Designing a nanobody against HspQ

The site on the bacterial heat shock protein HspQ poses a problem of mixed chemistry. Aromatic and aliphatic side chains lie among polar and acidic ones, spread over strands, loops and a helix. A binder has to cover the greasy parts while leaving each polar group with water or a hydrogen-bonding partner.

The target sequence: MKTAKFAIGQVVRHRLFSFRGIIFDVDPQFANTEEWYQSIPAEVRPNKDQPFYHLLAENSETEYIAYVSEQNLLEDDSDEPVRHPQIRDLFDRRPDGHYEPKRQSRH

The starting nanobody: QVQLQESGGGLVEAGGSLRLSCLGSGLTAAIFTMGWFRQAPGKEREFVASIDRILGLTNYADSVKGRFTISRDNAKNTVYLQMSSLKPEDTAVYYCAGNLYDGRRVWGQGTQVTVSS

A model of the two together, with the target as the first chain:
């Protein structure tokens, strides 16, 4: 049984492409549509049987939401904060640069 | 190949409303997040709103919160921007945009919105 390699709030970067982001959700295995999966060129298409991560992502031009397989993610060791407008809604940034999910009232 | 085409721009009086549409063609399922940007004469292009394909998570620039609403119809490969309470400072060319699996950005041609006082 595979354990997810990365955690919610962790900053990661794409192994092949020039973008990075903060993980805000994790699927234990591929959960998007077959149409989306087949839209990825076959030579870079990831295996479905692994964790897939939802990222508040950025690249040099813009911020967006990305969906990335575990095999394509690396830790991002930079000190630079991720500049996604939704980070403020979902996370608090600690003084050490880590992102912690915001508490929600359960009552 | 993914292509985006905007429509619905035009001239409207201040306080009025417009609905912009962005129709995707080609492999539009490949675009995970779609959004709207705008550029007024002599200014840099700025973010307006975005919506993701899976969770429907929306985001808005502070300048349009409460006045603009982004929505989507995945069956029609279309994203909408409902603009209400329009102001002269909303005058701009509005661009639809999305991001592919590899982070590349795709832009539409733009549609002019002019808000008269």

All structures and binding changes described here are computed predictions, with none measured at the bench. Residues are numbered sequentially along each chain, without an antibody numbering scheme, and belong to the nanobody unless identified as the target's. Each trial mutates the best design so far, called the parent, and is compared with it.

Thr33, in the binding loop CDR1, hydrogen-bonds to the backbone of the target's Ile65. How does Thr33Ala affect the bound state? It is predicted to destabilise it, so the parent stays. No reliable arrangement of the complex emerges. Alanine lacks a hydroxyl group, and the likely cost is the bond to the target's strand.

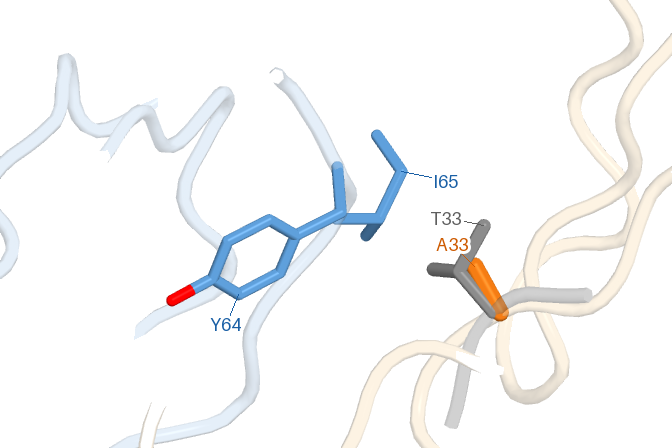
Thr33Ala beside target Tyr64 and Ile65, with the old side chain in gray, the new one in orange and target residues in blue. Here and below, any dashes link polar atoms that lie close in one sampled model; only those that persist from model to model count as bonds in the text.

Asp102 in CDR3 rests against the target's Phe17. Which binds more strongly, Asp102Ile or the parent? The parent is predicted to, and the variant cannot be placed with confidence. A greasy side chain might seem a better neighbour for a ring, but aspartate's charge or shape may help organise the loop.

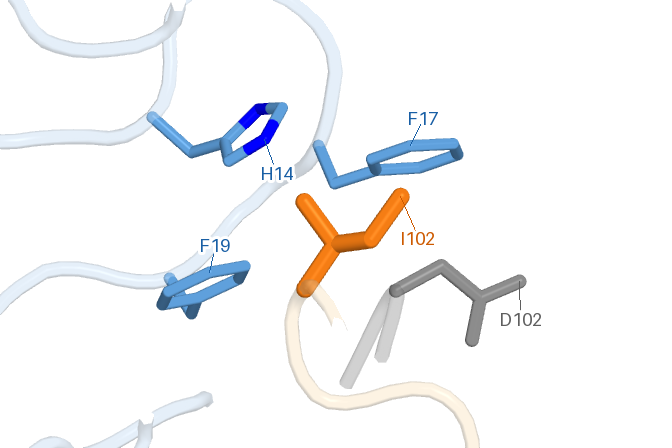
Asp102Ile with target His14, Phe17 and Phe19.

Thr28 in CDR1 makes no lasting contact with HspQ. Does Thr28Asn raise affinity? Yes, predicted affinity improves, and this becomes the parent. Asn28 has no steady contact either, but Ala30 now meets the target's Ser39, and Phe32 reaches the target's Trp36 and Tyr64, although Arg105 loses its hydrogen bond to target Thr62. The benefit seems indirect, perhaps a better-seated CDR1.

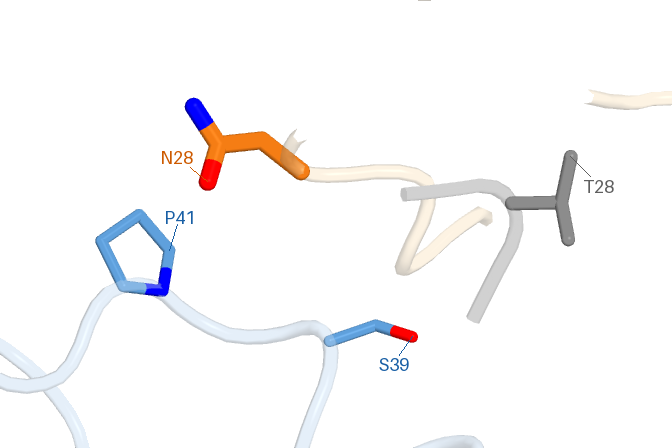
Thr28Asn with target Ser39 and Pro41.

In CDR1, Ala30 touches the target's Ser39 and Ile40, while Thr33 lies against target Tyr64 and keeps its backbone bond. Arg105 in CDR3 leans on target Thr62. Do Ala30Gly, Thr33Ser and Arg105Phe together bring gain, loss or no change? A large predicted loss, with no dependable bound structure, so all are dropped. Glycine and serine each remove a methyl group and phenylalanine replaces a charge with a ring, but their effects cannot be separated.

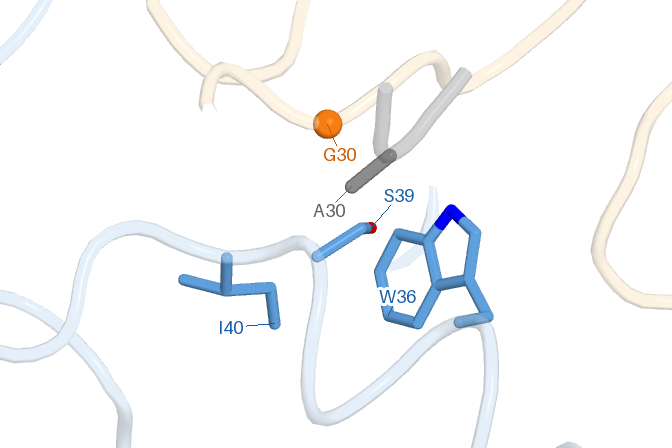
Ala30Gly with target Trp36, Ser39 and Ile40.

Thr58 in CDR2 only grazes the target's Gln86. What does Thr58Asp do to the bound state? The modelled complex is destabilised, and threonine stays. Asp58 finds no steady partner. Ala30 gains a backbone hydrogen bond to target Trp36 but leaves target Ser39, Phe32 trades target Tyr64 for target Asn32, and Leu57 parts from target Ile65. The mutation appears to shift the fit well beyond its own position.

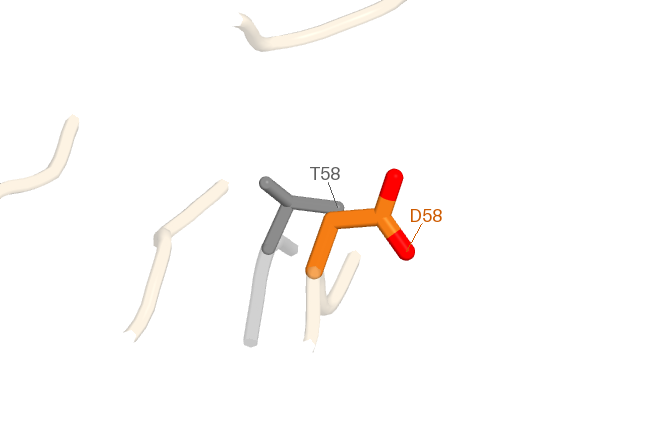
Thr58Asp, with no target residue near enough to be drawn.

Phe32 in CDR1 nestles against the target's Trp36 and its strand from Tyr64 to Tyr67. Leu55 in CDR2 touches target Phe24 and His54, and Tyr101 in CDR3 touches target Phe17 and Pro41. Which is stronger, the parent or a variant with Phe32Met, Leu55Ile and Tyr101Asp? The parent, by a wide predicted margin. The variant has no convincing placement. Removing two rings from nonpolar surroundings is a plausible cause, though no single mutation can be blamed.

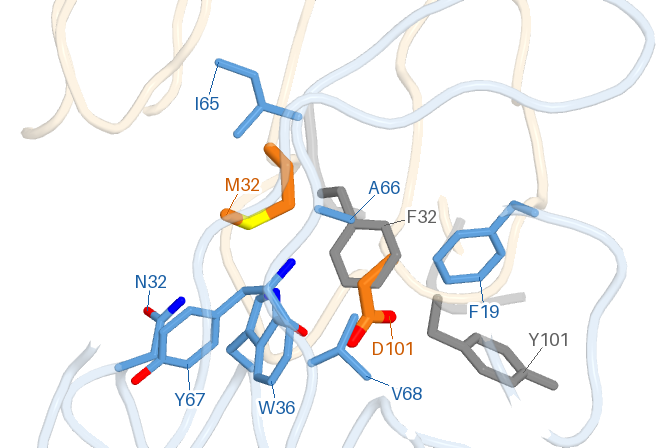
Phe32Met and Tyr101Asp with target residues including Phe19, Trp36, Ile65 and Tyr67.

Leu57 in CDR2 lies across the target's Phe24 and Ile65. Is Leu57Gly an affinity-raising mutation? No, predicted affinity falls sharply, and it is discarded. The complex becomes uncertain. Glycine probably leaves this hydrophobic patch uncovered and may also loosen the backbone.

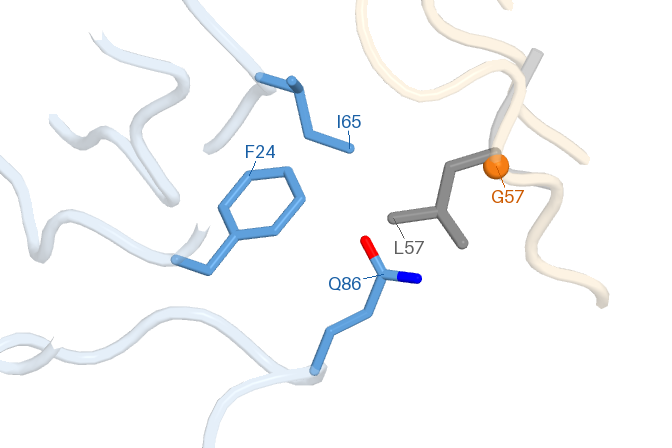
Leu57Gly with target Phe24, Ile65 and Gln86.

Asp102Glu lengthens the acidic CDR3 side chain that sits against the target's Phe17. Gain, loss or no change? A large computed loss, leaving no trustworthy bound structure, and aspartate stays. Isoleucine removed the charge and glutamate preserves it, yet both fare worse, which suggests that aspartate's particular geometry matters.

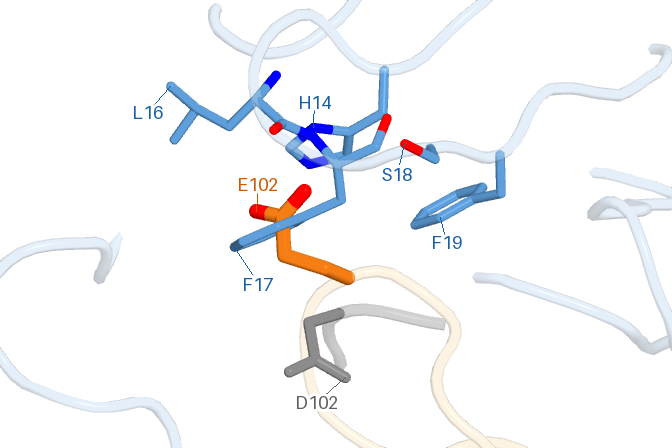
Asp102Glu with target His14, Leu16, Phe17, Ser18 and Phe19.

Asn28 in CDR1 has no steady partner on HspQ. How does the bound state respond to Asn28Arg? It is predicted to be less stable, so the parent stands. Arg28 brushes the target's Glu35, and Arg105 regains its hydrogen bond to target Thr62. However, Asn99 loses its own bond to that threonine, and Ala30 leaves target Ser39. A glancing approach to an opposite charge apparently cannot repay the disturbance.

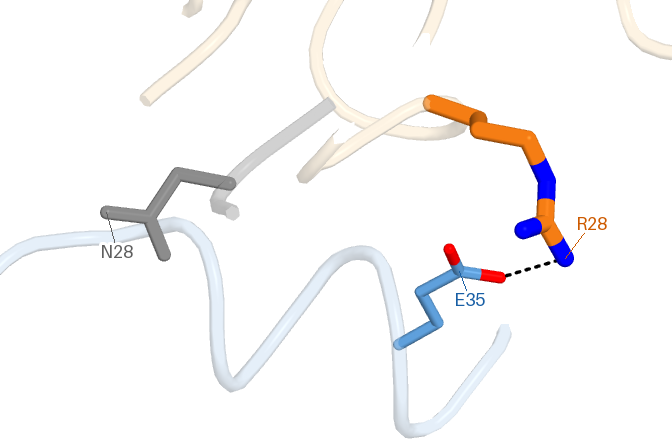
Asn28Arg with target Glu35.

In CDR3, Asn99 hydrogen-bonds to the target's Thr62 and touches its Tyr64, while Asp102 meets its Phe17. Asn28 in CDR1 remains free. How does a variant with Asn28Thr, Asn99Arg and Asp102Gly rank against the parent? The parent is expected to bind far more strongly and is kept. The variant cannot be positioned reliably. It undoes an earlier gain, enlarges a bonding residue and strips a sensitive side chain, any of which could contribute.

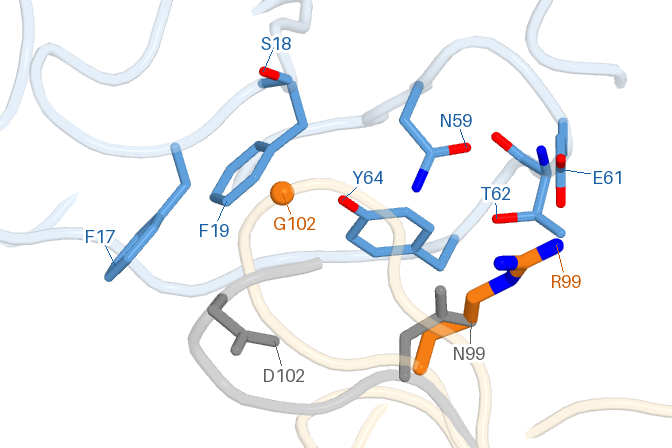
Asn99Arg and Asp102Gly with target residues including Phe17, Thr62 and Tyr64.

Ala29 in CDR1 makes faint contact with the target's Ser39. Does Ala29Pro improve affinity? No, modelled affinity drops steeply, and alanine stays. No clear binding arrangement remains. So faint a contact hardly explains this, but proline restricts the backbone and removes its amide hydrogen, which may distort CDR1 beside the target's helix.

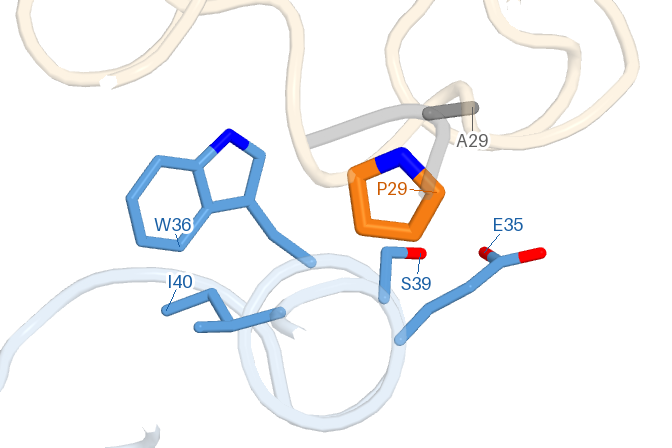
Ala29Pro with target Glu35, Trp36, Ser39 and Ile40.

Thr33 in CDR1 engages the target's Tyr64 and Ile65. In CDR2, Ile54 touches target Asn32, His54 and Tyr67, and Leu57 covers target Phe24 and Ile65. Gain, loss or no change from Thr33Leu, Ile54Leu and Leu57Phe? A heavy predicted loss without a credible complex, so none is kept. All the new side chains are hydrophobic, so the missing hydroxyl or altered shapes may outweigh any added greasiness.

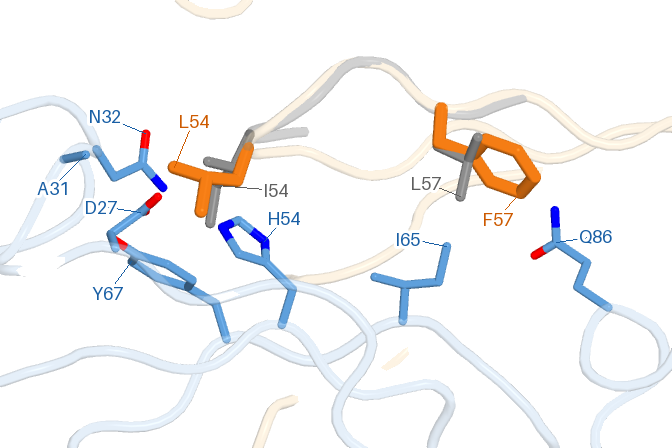
Ile54Leu and Leu57Phe with target residues including Asn32, His54, Ile65 and Tyr67.

Gly103 in CDR3 hydrogen-bonds through its backbone to the target's Asn59. What is the impact of Gly103Asn on the bound state? It is greatly destabilised in the prediction, and glycine stays. The variant's placement is unresolved. A side chain here may crowd the interface or disfavour a bend that glycine adopts easily.

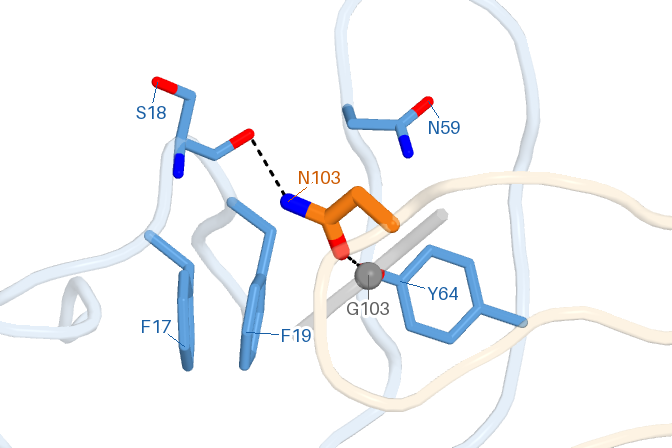
Gly103Asn with target Phe17, Ser18, Phe19, Asn59 and Tyr64.

Arg53 in CDR2 just reaches the target's Trp36. Which binds more strongly, Arg53Leu or the parent? The variant is predicted to be far stronger and becomes the parent. Leu53 only skims target Asn32, while Phe32 gains contact with target Phe19. Leucine's own contact does not explain so large a gain. Removing a long, charged side chain may let its neighbours settle against the aromatic surface.

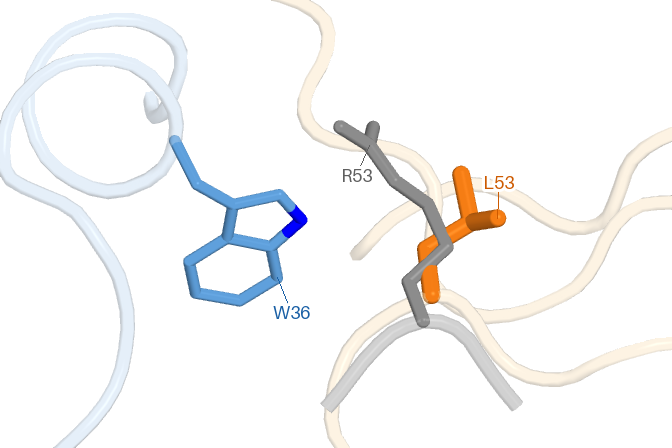
Arg53Leu with target Trp36.

In this parent, Asn28 in CDR1 rests on the target's Pro41. In CDR2, Leu55 touches target Phe24 and His54, and Thr58 grazes target Gln86. Do Asn28Asp, Leu55Phe and Thr58Ile raise affinity? No, they greatly reduce computed affinity, and the set is dropped. Asp28 only brushes target Ser39, Ile58 still grazes target Gln86, and Phe55 keeps target His54 but exchanges target Phe24 for Tyr67. The ring may fit poorly where leucine sat, though this trial does not isolate it.

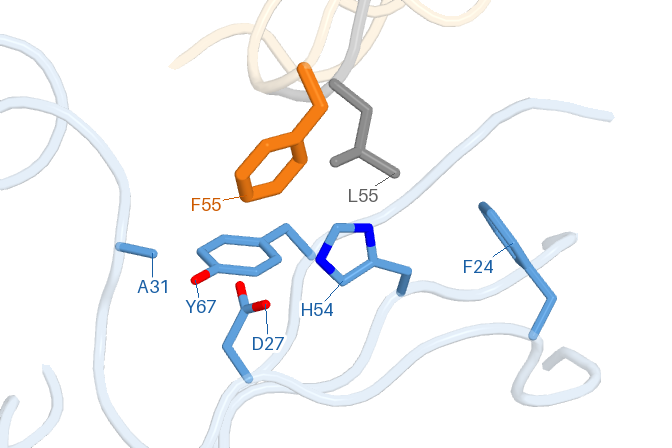
Leu55Phe with target Phe24, Asp27, Ala31, His54 and Tyr67.

Thr33 in CDR1 bonds to the backbone of the target's Ile65, Asp52 in CDR2 touches the same residue, and Gly103 in CDR3 bonds to target Asn59. Gain, loss or no change from Thr33Asp, Asp52Val and Gly103Ala? A large predicted loss, so the parent stays. Val52 keeps its contact, and Ala103 keeps its bond while adding target Phe19 and Tyr64. Asp33 still touches target Tyr64 but lacks the backbone bond. Elsewhere, Leu57 leaves target Ile65 and Asn99 loses its bond to target Thr62. The added packing seems unable to offset these losses.

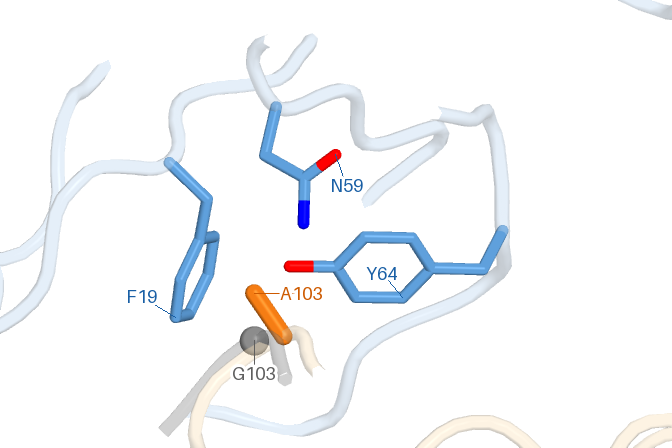
Gly103Ala with target Phe19, Asn59 and Tyr64.

Phe32 in CDR1 now sits among the target's Phe19, Trp36, Tyr64, Ala66 and Tyr67. How does Phe32Tyr affect the bound state? It destabilises the modelled complex and is not kept. Tyr32 retains these neighbours except target Phe19, and Asn28 loses target Pro41. The extra hydroxyl is probably awkward to accommodate in a largely nonpolar pocket.

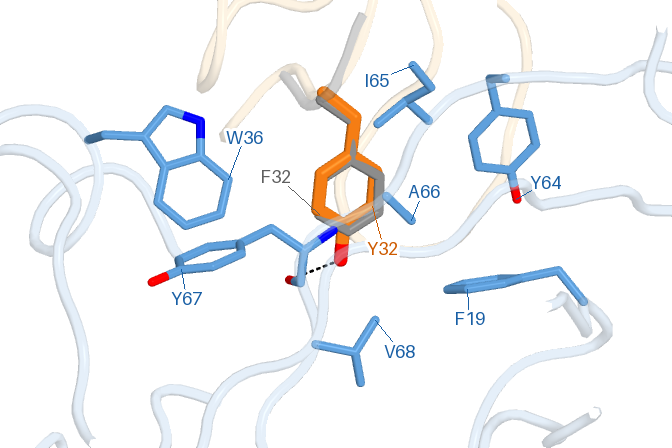
Phe32Tyr with target residues including Phe19, Trp36, Tyr64 and Tyr67.

Asn99 in CDR3 bonds to the target's Thr62 and lies against its Tyr64. Which ranks higher for binding, Asn99Thr or the parent? The prediction favours the parent, which stays. Thr99 keeps the tyrosine contact but loses the bond, and Arg105 bonds to target Thr62 instead. Asparagine's amide seems to have a reach that threonine's hydroxyl lacks.

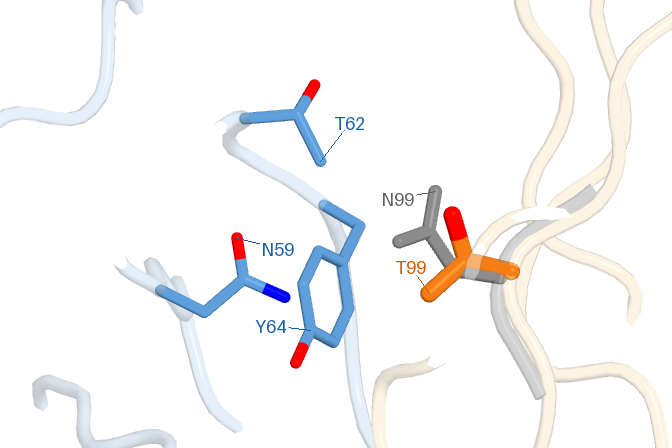
Asn99Thr with target Asn59, Thr62 and Tyr64.

Asn28 in CDR1 touches the target's Pro41, Leu57 in CDR2 its Phe24 and Ile65, and Arg105 in CDR3 its Thr62. Do Asn28Asp, Leu57Met and Arg105Thr increase affinity? Yes, predicted affinity improves, and all three are kept. Asp28 lightly contacts target Ser39 and Pro41, and Met57 retains only target Phe24. Thr105 hydrogen-bonds to target Asn59 and Thr62 and touches target Glu61, while framework Trp107 now bonds to that glutamate and rests on target Thr62. A shorter side chain at 105 may let this polar region approach, but the credit belongs to the combination.

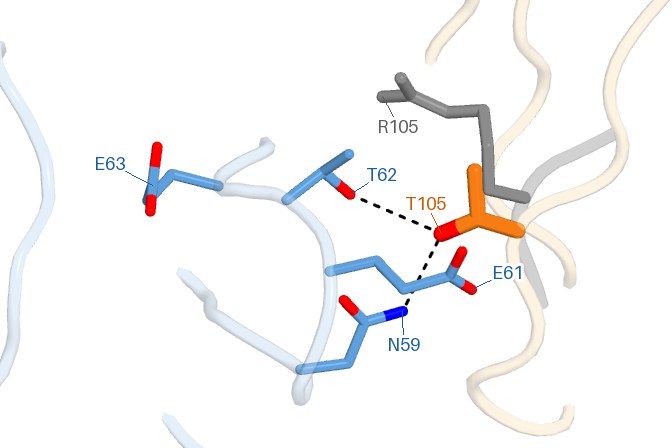
Arg105Thr with target Asn59, Glu61, Thr62 and Glu63.

This variant is the best overall and is predicted to bind far better than the starting nanobody, from which it differs by Thr28Asp, Arg53Leu, Leu57Met and Arg105Thr. Its interface is modelled with confidence.

The final sequence: QVQLQESGGGLVEAGGSLRLSCLGSGLDAAIFTMGWFRQAPGKEREFVASIDLILGMTNYADSVKGRFTISRDNAKNTVYLQMSSLKPEDTAVYYCAGNLYDGRTVWGQGTQVTVSS

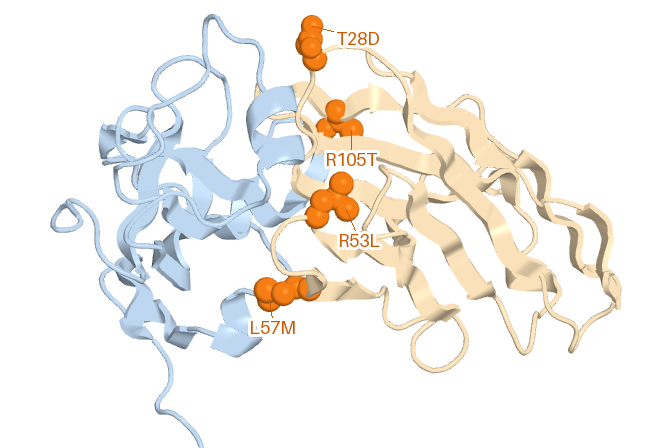
The whole final complex, with the target in pale blue, the binder in pale orange and side chains that differ from the start as orange spheres.

Against HspQ, the predictions favour closely fitted hydrophobic side chains from all three loops. Phe32 occupies the target's aromatic pocket, where phenylalanine does better than tyrosine. Ile54 lies against target Trp36 and Tyr67, Leu55 and a leucine or methionine at 57 cover target Phe24, and Tyr101 meets target Phe17, Pro41 and Val44. Small alanines at 29 and 30 let the CDR1 backbone bond to the target's helix. Positions 30, 54, 55 and 101 change only in combinations, so their individual preferences are less certain.

Around this core, the predictions favour short polar side chains with a suitable reach: Thr33 for the backbone of target Ile65, Asn99 for target Thr62, and probably Thr105, alongside Trp107, for the target's stretch from Asn59 to Thr62. They also favour keeping Asp102 and Gly103, and strongly prefer leucine to arginine at 53. They argue against proline at 29, glycine at 57, arginine at 28, aspartate at 58 and even the conservative change to glutamate at 102. Positions with little direct contact deserve attention too, since they appear to influence how the loops settle onto the target.